# A helical minibinder on a response regulator surface

The surface this binder covers is part helix and part loop. It belongs to a response regulatory domain-containing protein, where a helix displays a phenylalanine, a histidine and a tryptophan among charged neighbors, and nearby loops offer polar side chains and backbone groups.

Target sequence: MKKYFIIEDNQFHSEWIIKELVNHHIENIVQLTSISQINQLIQLGTIDNHDVFFIDIDLKQSLTGIDVAEQIRKKNAHSNIVFFTAYTNFAVEIINRKILPIGYIRKDRNLSEQIRQVLE

Starting sequence of the 74-residue minibinder: PPVNIKSIDEFLALLKKRGIELDPKAEKDEIRFKYGDILSELLKKGIISEESKEVLKDDSKIEEFIRKVKEQAQ

Predicted structure:
Amino acid sequence: MKKYFIIEDNQFHSEWIIKELVNHHIENIVQLTSISQINQLIQLGTIDNHDVFFIDIDLKQSLTGIDVAEQIRKKNAHSNIVFFTAYTNFAVEIINRKILPIGYIRKDRNLSEQIRQVLE
Amino acid sequence: PPVNIKSIDEFLALLKKRGIELDPKAEKDEIRFKYGDILSELLKKGIISEESKEVLKDDSKIEEFIRKVKEQAQ
């Protein structure tokens, strides 16, 4: 069963993404807001090739969203990673760490349209 | 002690008091992004109460905030 993971520590931004996914009839949404929840997924959870991860780069914690994405890639090379962030200056790092995301979404502009495009 | 915010008018007054300004010419999504960013920071610093969070996360409040910020340009 395909799962949609939201990795975001800001509850207001996380709820916004969730509302957009629900508007596209997505029901299997898993919200992860803490380092503990993220580590539990990576250590104990199952990550399928069809799973989709929406990851904020700025998690305001000891790990960045890029660090989290790298850990997901070490566990599953094919799952779908989408960054959503207010920052635009991380593309070179994402390429060099071999994350290979399917999207890079700005949280502060056209969020609804960008999510629609990634879901297609 | 944390402040209990019960309305958007009270929230806007708090932001003004703290010198936090929003650009009334910004796009709706930018204002909505900053609403969530400001709320998260104020909660983390203990400036507003958890009860305020429950009030201010409501969609009607978010829409009211956006509208009132944009009205400041008029």

The target's aromatic residues here are F12, H13 and W16, with D9 and N10 just before the helix and the K107 to N110 loop alongside it. The binder lays its helix 2 across this surface, with further contacts from helices 3 and 4. Each mutant is compared with the parent, meaning the best design so far. All structures and binding effects are computed estimates, and confirming them would take experiments.

## Helix 2 beside the target's W16

The first mutant, D29E, is predicted to be deleterious. In the parent, binder D29 rests against target W16 and R109 and hydrogen bonds to the backbone of N110 and L111. Glutamate keeps the charge but loses the L111 bond, and binder K53 loses its hydrogen bond to target Q11. The extra methylene probably puts the carboxylate out of register with the backbone.

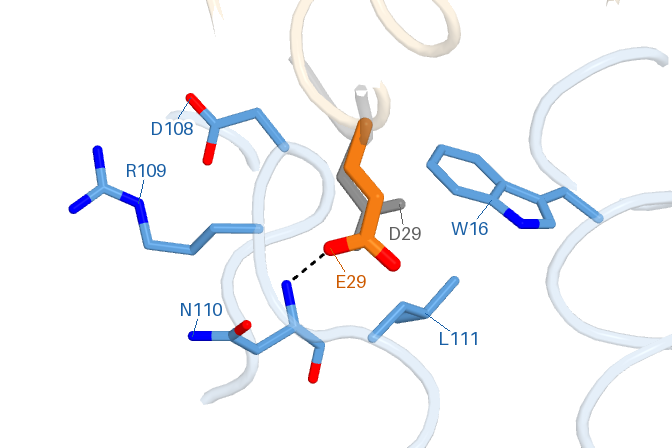
D29E beside target W16 and D108 to L111, with the old side chain in gray, the new one in orange and target residues in blue. Only one of the repeated predictions is pictured each time, with dashes for its possible hydrogen bonds; the text counts only contacts that most of the models share.

F33M is computed to be favorable. The binder's phenylalanine touches target H13, A86, K107 and D108. Methionine trades the H13 packing for W16 while keeping the backbone hydrogen bond to H13. Elsewhere, binder D29 meets target D108, D37 bonds to target H13 and S40 reaches target F12, though K53 lets go of target Q11. A flexible hydrophobic chain may let the whole helix settle more closely. F33M becomes the parent.

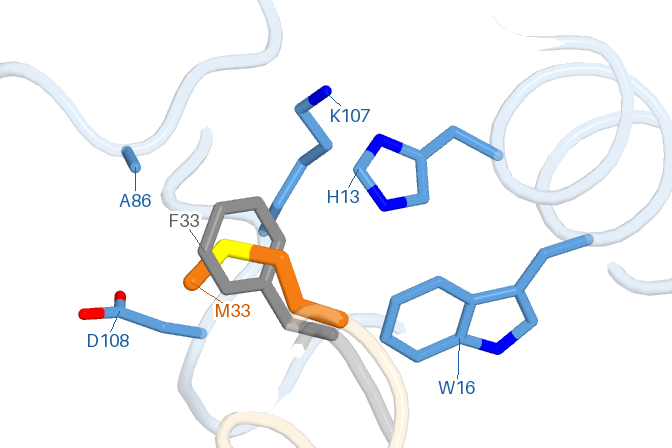
F33M among target H13, W16, A86, K107 and D108.

With R32Y, predicted affinity decreases sharply. Binder R32 lies against target W16, close to the like charge of target K19. Tyrosine removes that apparent repulsion and still touches W16, so the contacts do not explain the loss.

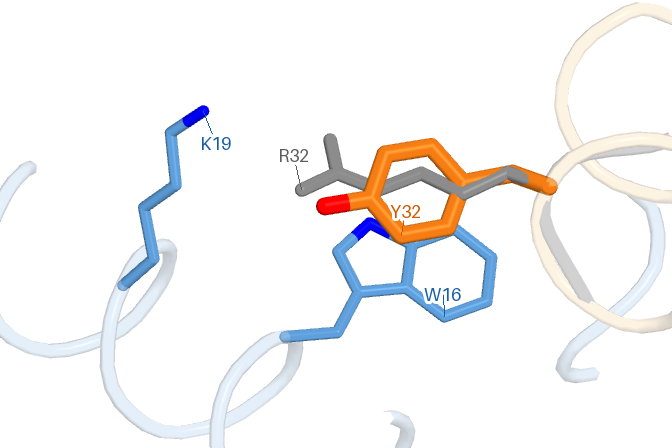
R32Y with target W16 and K19.

## Around the target's F12

S40Y is expected to be a stronger binder. Serine at this position on helix 2 touches only target F12. Tyrosine keeps that contact, leans on N10 and hydrogen bonds to D9, so its advantage plausibly comes from spanning the distance between the target's helix and the preceding loop. The change is kept, making the parent F33M/S40Y.

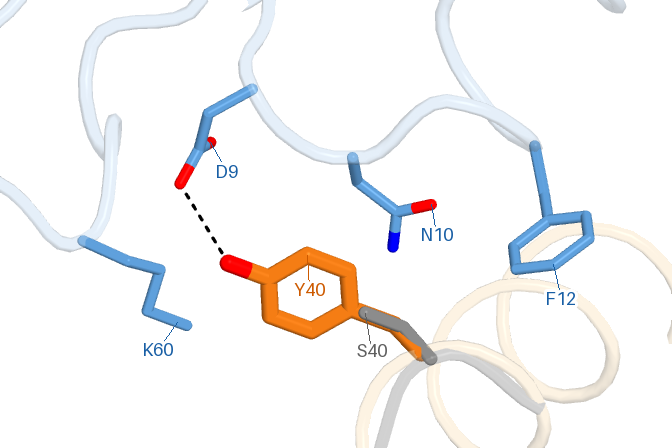
S40Y near target D9, N10, F12 and K60.

L39P is predicted to be strongly deleterious. Binder L39 sits against target F12, whereas the proline mutant cannot be placed reliably on the target. Proline lacks the amide hydrogen that a helix needs, and it likely distorts helix 2.

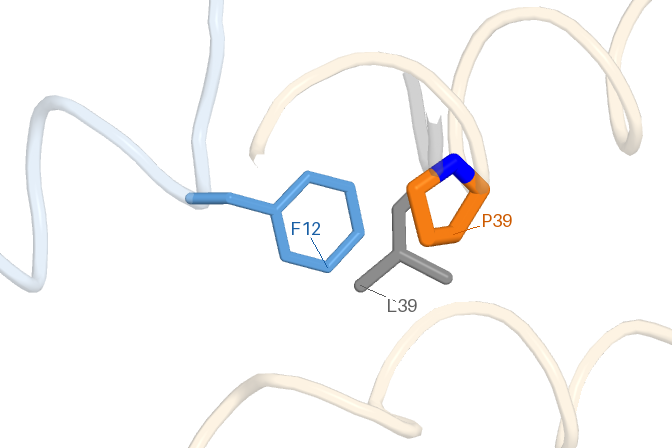
L39P overlaid on the parent's pose, next to target F12.

Y40F comes out neutral in the prediction. Removing the hydroxyl costs the hydrogen bond to target D9, but the ring touches D9, N10 and F12. This suggests that the ring supplies most of the advantage over serine. The parent keeps its tyrosine.

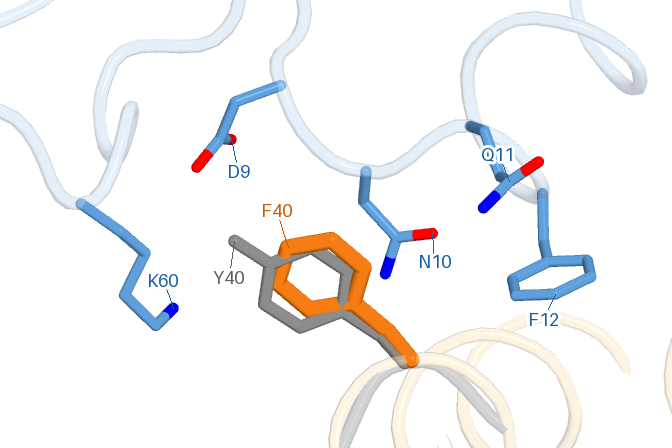
Y40F with target D9 to F12 and K60.

Predicted affinity is about the same with L39A. Alanine still touches target F12, and the surroundings adjust: binder L56 replaces K53 against that ring, and binder Y40 adds packing with target D9. Leucine stays in the parent, but its bulk seems dispensable, which supports the idea that proline's problem lies in the backbone.

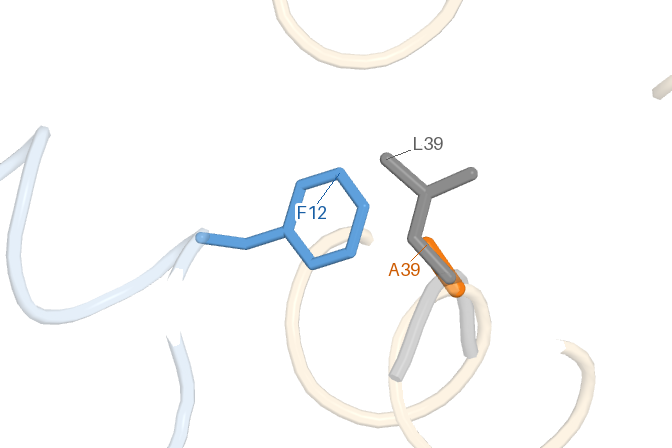
L39A beside target F12.

## Along the target's K107 and D108

M33I is computed to be unfavorable. Isoleucine retains methionine's contacts with target W16, K107 and D108 and adds packing with H13, but it no longer reaches A86. Binder Y40 also loses its hydrogen bond to target D9. Hydrophobicity alone appears insufficient, and a shorter, branched chain may fit this site less well.

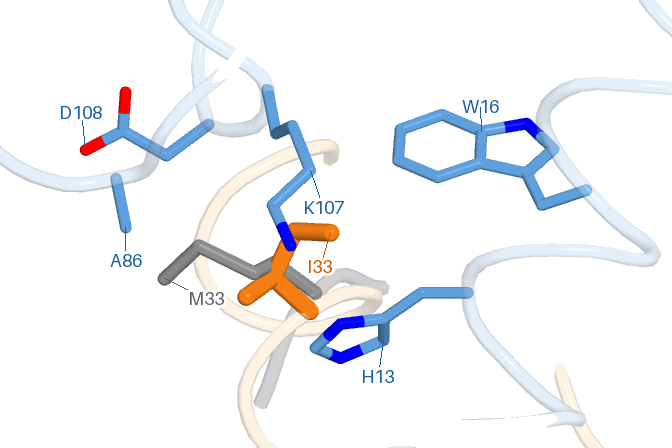
M33I among target H13, W16, A86, K107 and D108.

E27V is expected to be a much weaker binder. E27, in the binder loop before helix 2, only grazes target D108, and valine makes no lasting contact with the target. The effects spread further: binder E30 loses its backbone-to-backbone hydrogen bond with D108, M33 leaves target W16 and K57 leaves target F12. New contacts from binder D37 and Y40 to target N10 and D9, respectively, do not compensate. E27 may help shape the loop that positions the helix.

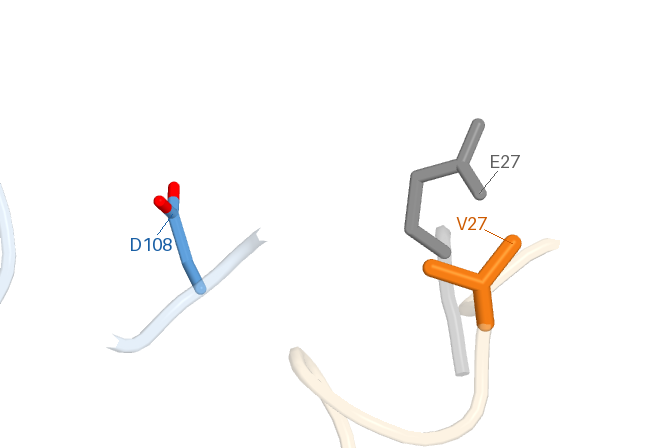
E27V with target D108.

## Helix 2 against the target's helix

Predicted affinity decreases steeply with G36I. Binder G36 makes a backbone hydrogen bond to target N10, and with isoleucine there the complex has no dependable modelled arrangement. Glycine has only a hydrogen for a side chain, so it probably permits a close approach that isoleucine blocks.

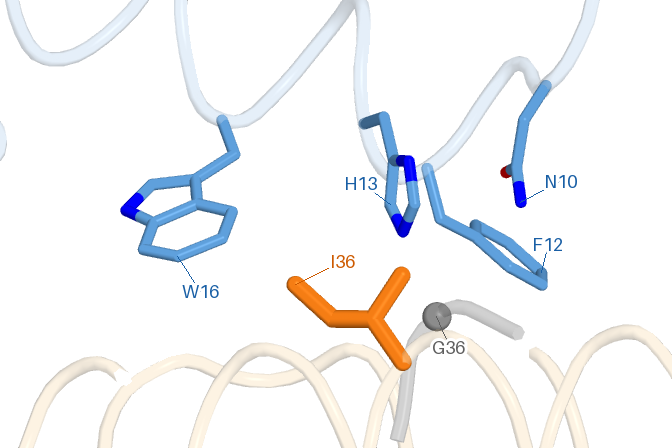
G36I near target N10, F12, H13 and W16.

G36Y is computed to be highly unfavorable. The tyrosine touches target F12, H13 and W16, but glycine's backbone bond to N10 disappears, as does the bond from binder Y40 to target D9. Binder E30 also ends up near the like charge of target D108. The ring seems to gain its contacts by displacing the helix, a reminder that more contact at one position need not improve the whole interface.

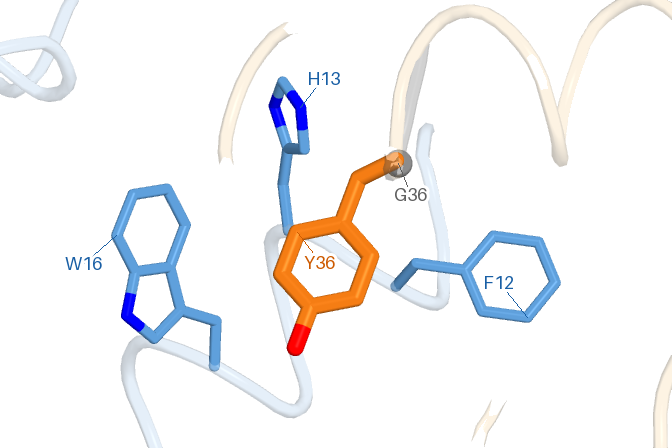
G36Y with target F12, H13 and W16.

R32Y, now made in the parent carrying S40Y, is again predicted to be strongly deleterious. This time tyrosine both keeps the contact with target W16 and replaces the like-charge pairing with a hydrogen bond to target K19. These contacts still offer no explanation. Arginine might support the binder's own fold or charge balance, though that is conjecture.

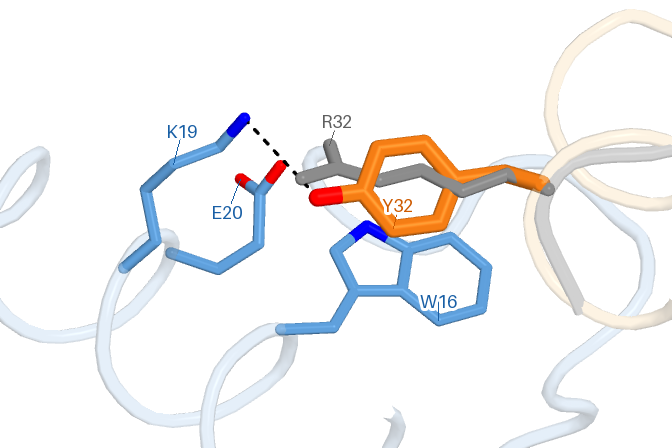
R32Y beside target W16, K19 and E20.

M33Q brings a large decrease in predicted affinity. Glutamine holds the backbone bond to target H13 and touches H13 and K107, but gives up methionine's contacts with W16, A86 and D108. Binder D29 also parts from target D108, and Y40 from target F12. Because glutamine is close to methionine in size, its polar amide is the likely mismatch beside the target's tryptophan and alanine.

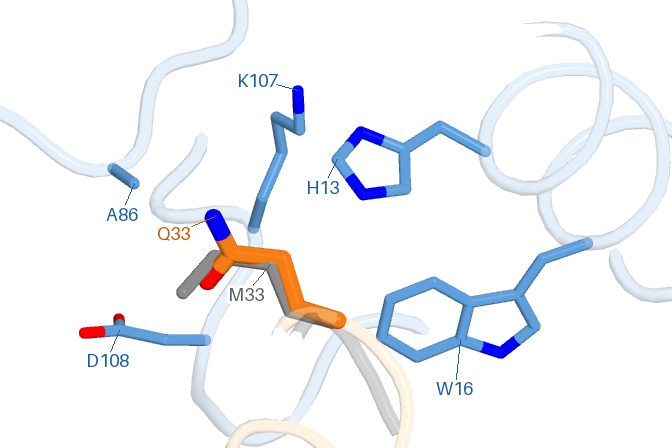
M33Q among target H13, W16, A86, K107 and D108.

## Near the target's E15 and the K107 loop

K57M, on binder helix 3, is predicted to be deleterious. Lysine lies along target F12 and forms a salt bridge with E15. Methionine touches both residues but cannot pair with the glutamate's charge, which suggests that the salt bridge contributes something packing cannot replace.

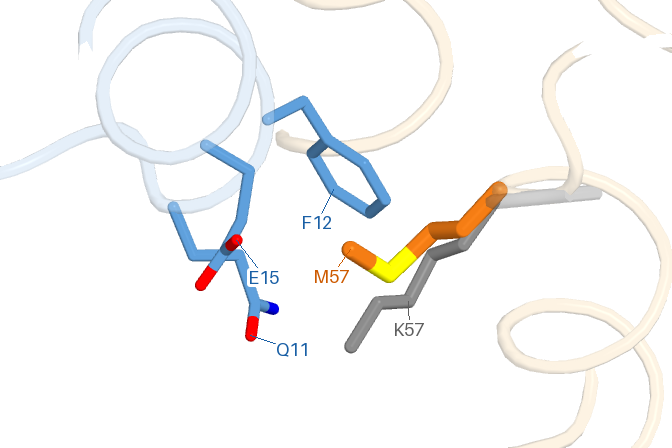
K57M with target Q11, F12 and E15.

Back on helix 2, M33K is expected to be a far weaker binder. Where methionine nestles among target W16, A86, K107 and D108, lysine leaves the binding mode uncertain. Placing a positive charge in this partly nonpolar site, next to the target's K107, is probably costly even with D108 nearby.

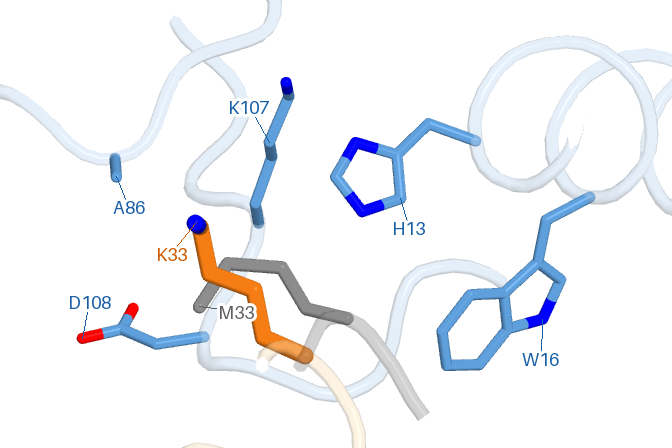
M33K with target H13, W16, A86, K107 and D108.

The computed effect of D29M is very unfavorable. Methionine lies along target D108, R109 and N110, but loses aspartate's contact with W16 and its hydrogen bonds to the N110 and L111 backbone. Binder E30's backbone bond to target D108 and M33's contact with target W16 go too. Together with D29E, this points to a need for a hydrogen bond acceptor at just the reach of aspartate.

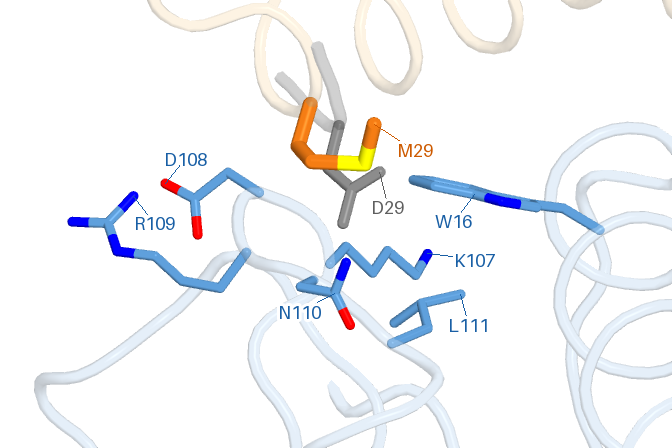
D29M beside target W16 and K107 to L111.

## Facing the target's N10 and H13

With D37Q, predicted affinity decreases. Binder D37 hydrogen bonds to target H13, whereas glutamine merely rests against it, and binder Y40 loses its bond to target D9. Glutamine can form hydrogen bonds, but its longer, uncharged side chain seems less suited to this histidine.

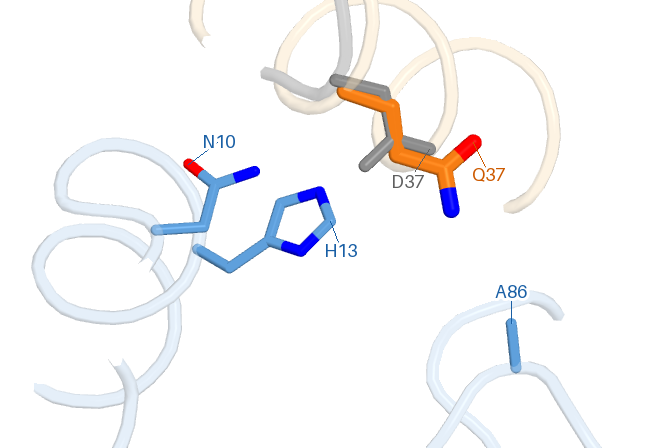
D37Q near target N10, H13 and A86.

G36V is predicted to be severely deleterious. The parent's glycine makes its backbone bond to target N10, but no trustworthy bound structure emerges with valine. Although smaller than isoleucine or tyrosine, valine apparently still takes up too much room.

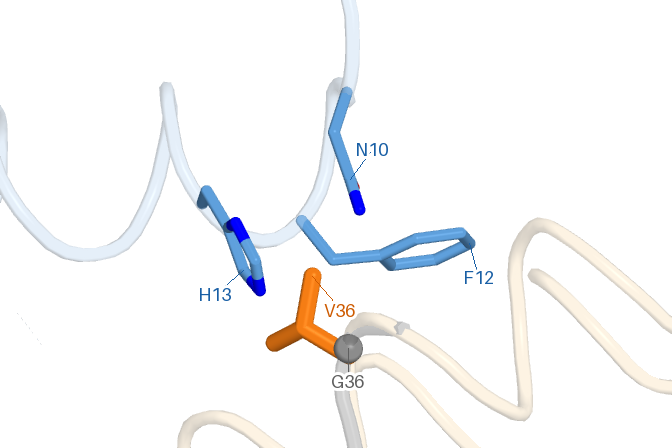
G36V overlaid on the parent's pose, with target N10, F12 and H13.

D37L is computed to be strongly unfavorable. Leucine touches target H13 but cannot make aspartate's hydrogen bond. Binder Y40 loses its bond to target D9 and meets target K60, while at target D108, binder D29 loses contact and E30 brings a like charge close. Both changes at position 37 suggest that the bond to H13 helps align the helix, with a nonpolar replacement tolerated least.

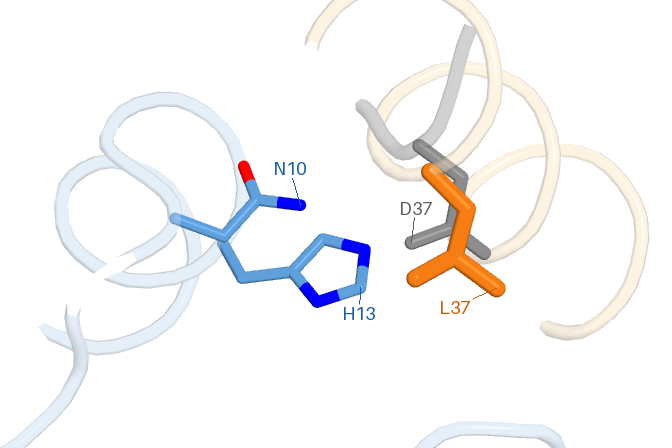
D37L with target N10 and H13.

## The interface as a whole

The best design is F33M/S40Y, which is expected to be a much stronger binder than the starting design and has a confidently modelled interface.

Final sequence: PPVNIKSIDEFLALLKKRGIELDPKAEKDEIRMKYGDILYELLKKGIISEESKEVLKDDSKIEEFIRKVKEQAQ

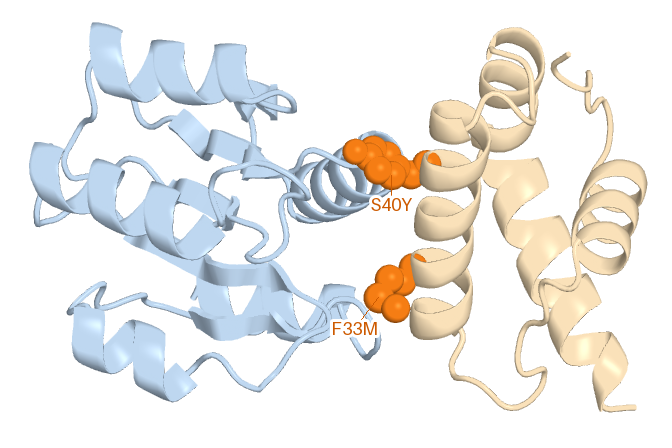
The whole final complex, with the target in pale blue, the binder in pale orange and the side chains changed by F33M/S40Y as orange spheres.

The predictions favor a binder whose helix 2 sits close against the target's F12, H13 and W16 while reaching the loops on either side. At binder position 33 they favor methionine, flexible and nonpolar, over aromatic, branched, polar or charged alternatives. At position 40 they favor an aromatic ring across target N10 and F12, with tyrosine and phenylalanine about equal. Between these, position 36 is best left as glycine.

The favored polar residues each have a specific partner: binder D29 with the target backbone at N110 and L111, binder D37 with target H13, and binder K57 with target E15. The predictions also favor keeping binder E27 and R32, although their direct contacts give little sign of their importance. Position 39 accepts leucine or alanine. The changes to avoid, by these estimates, are proline at 39, bulk at 36, a polar or charged group at 33, and longer or nonpolar replacements for the aspartates at 29 and 37.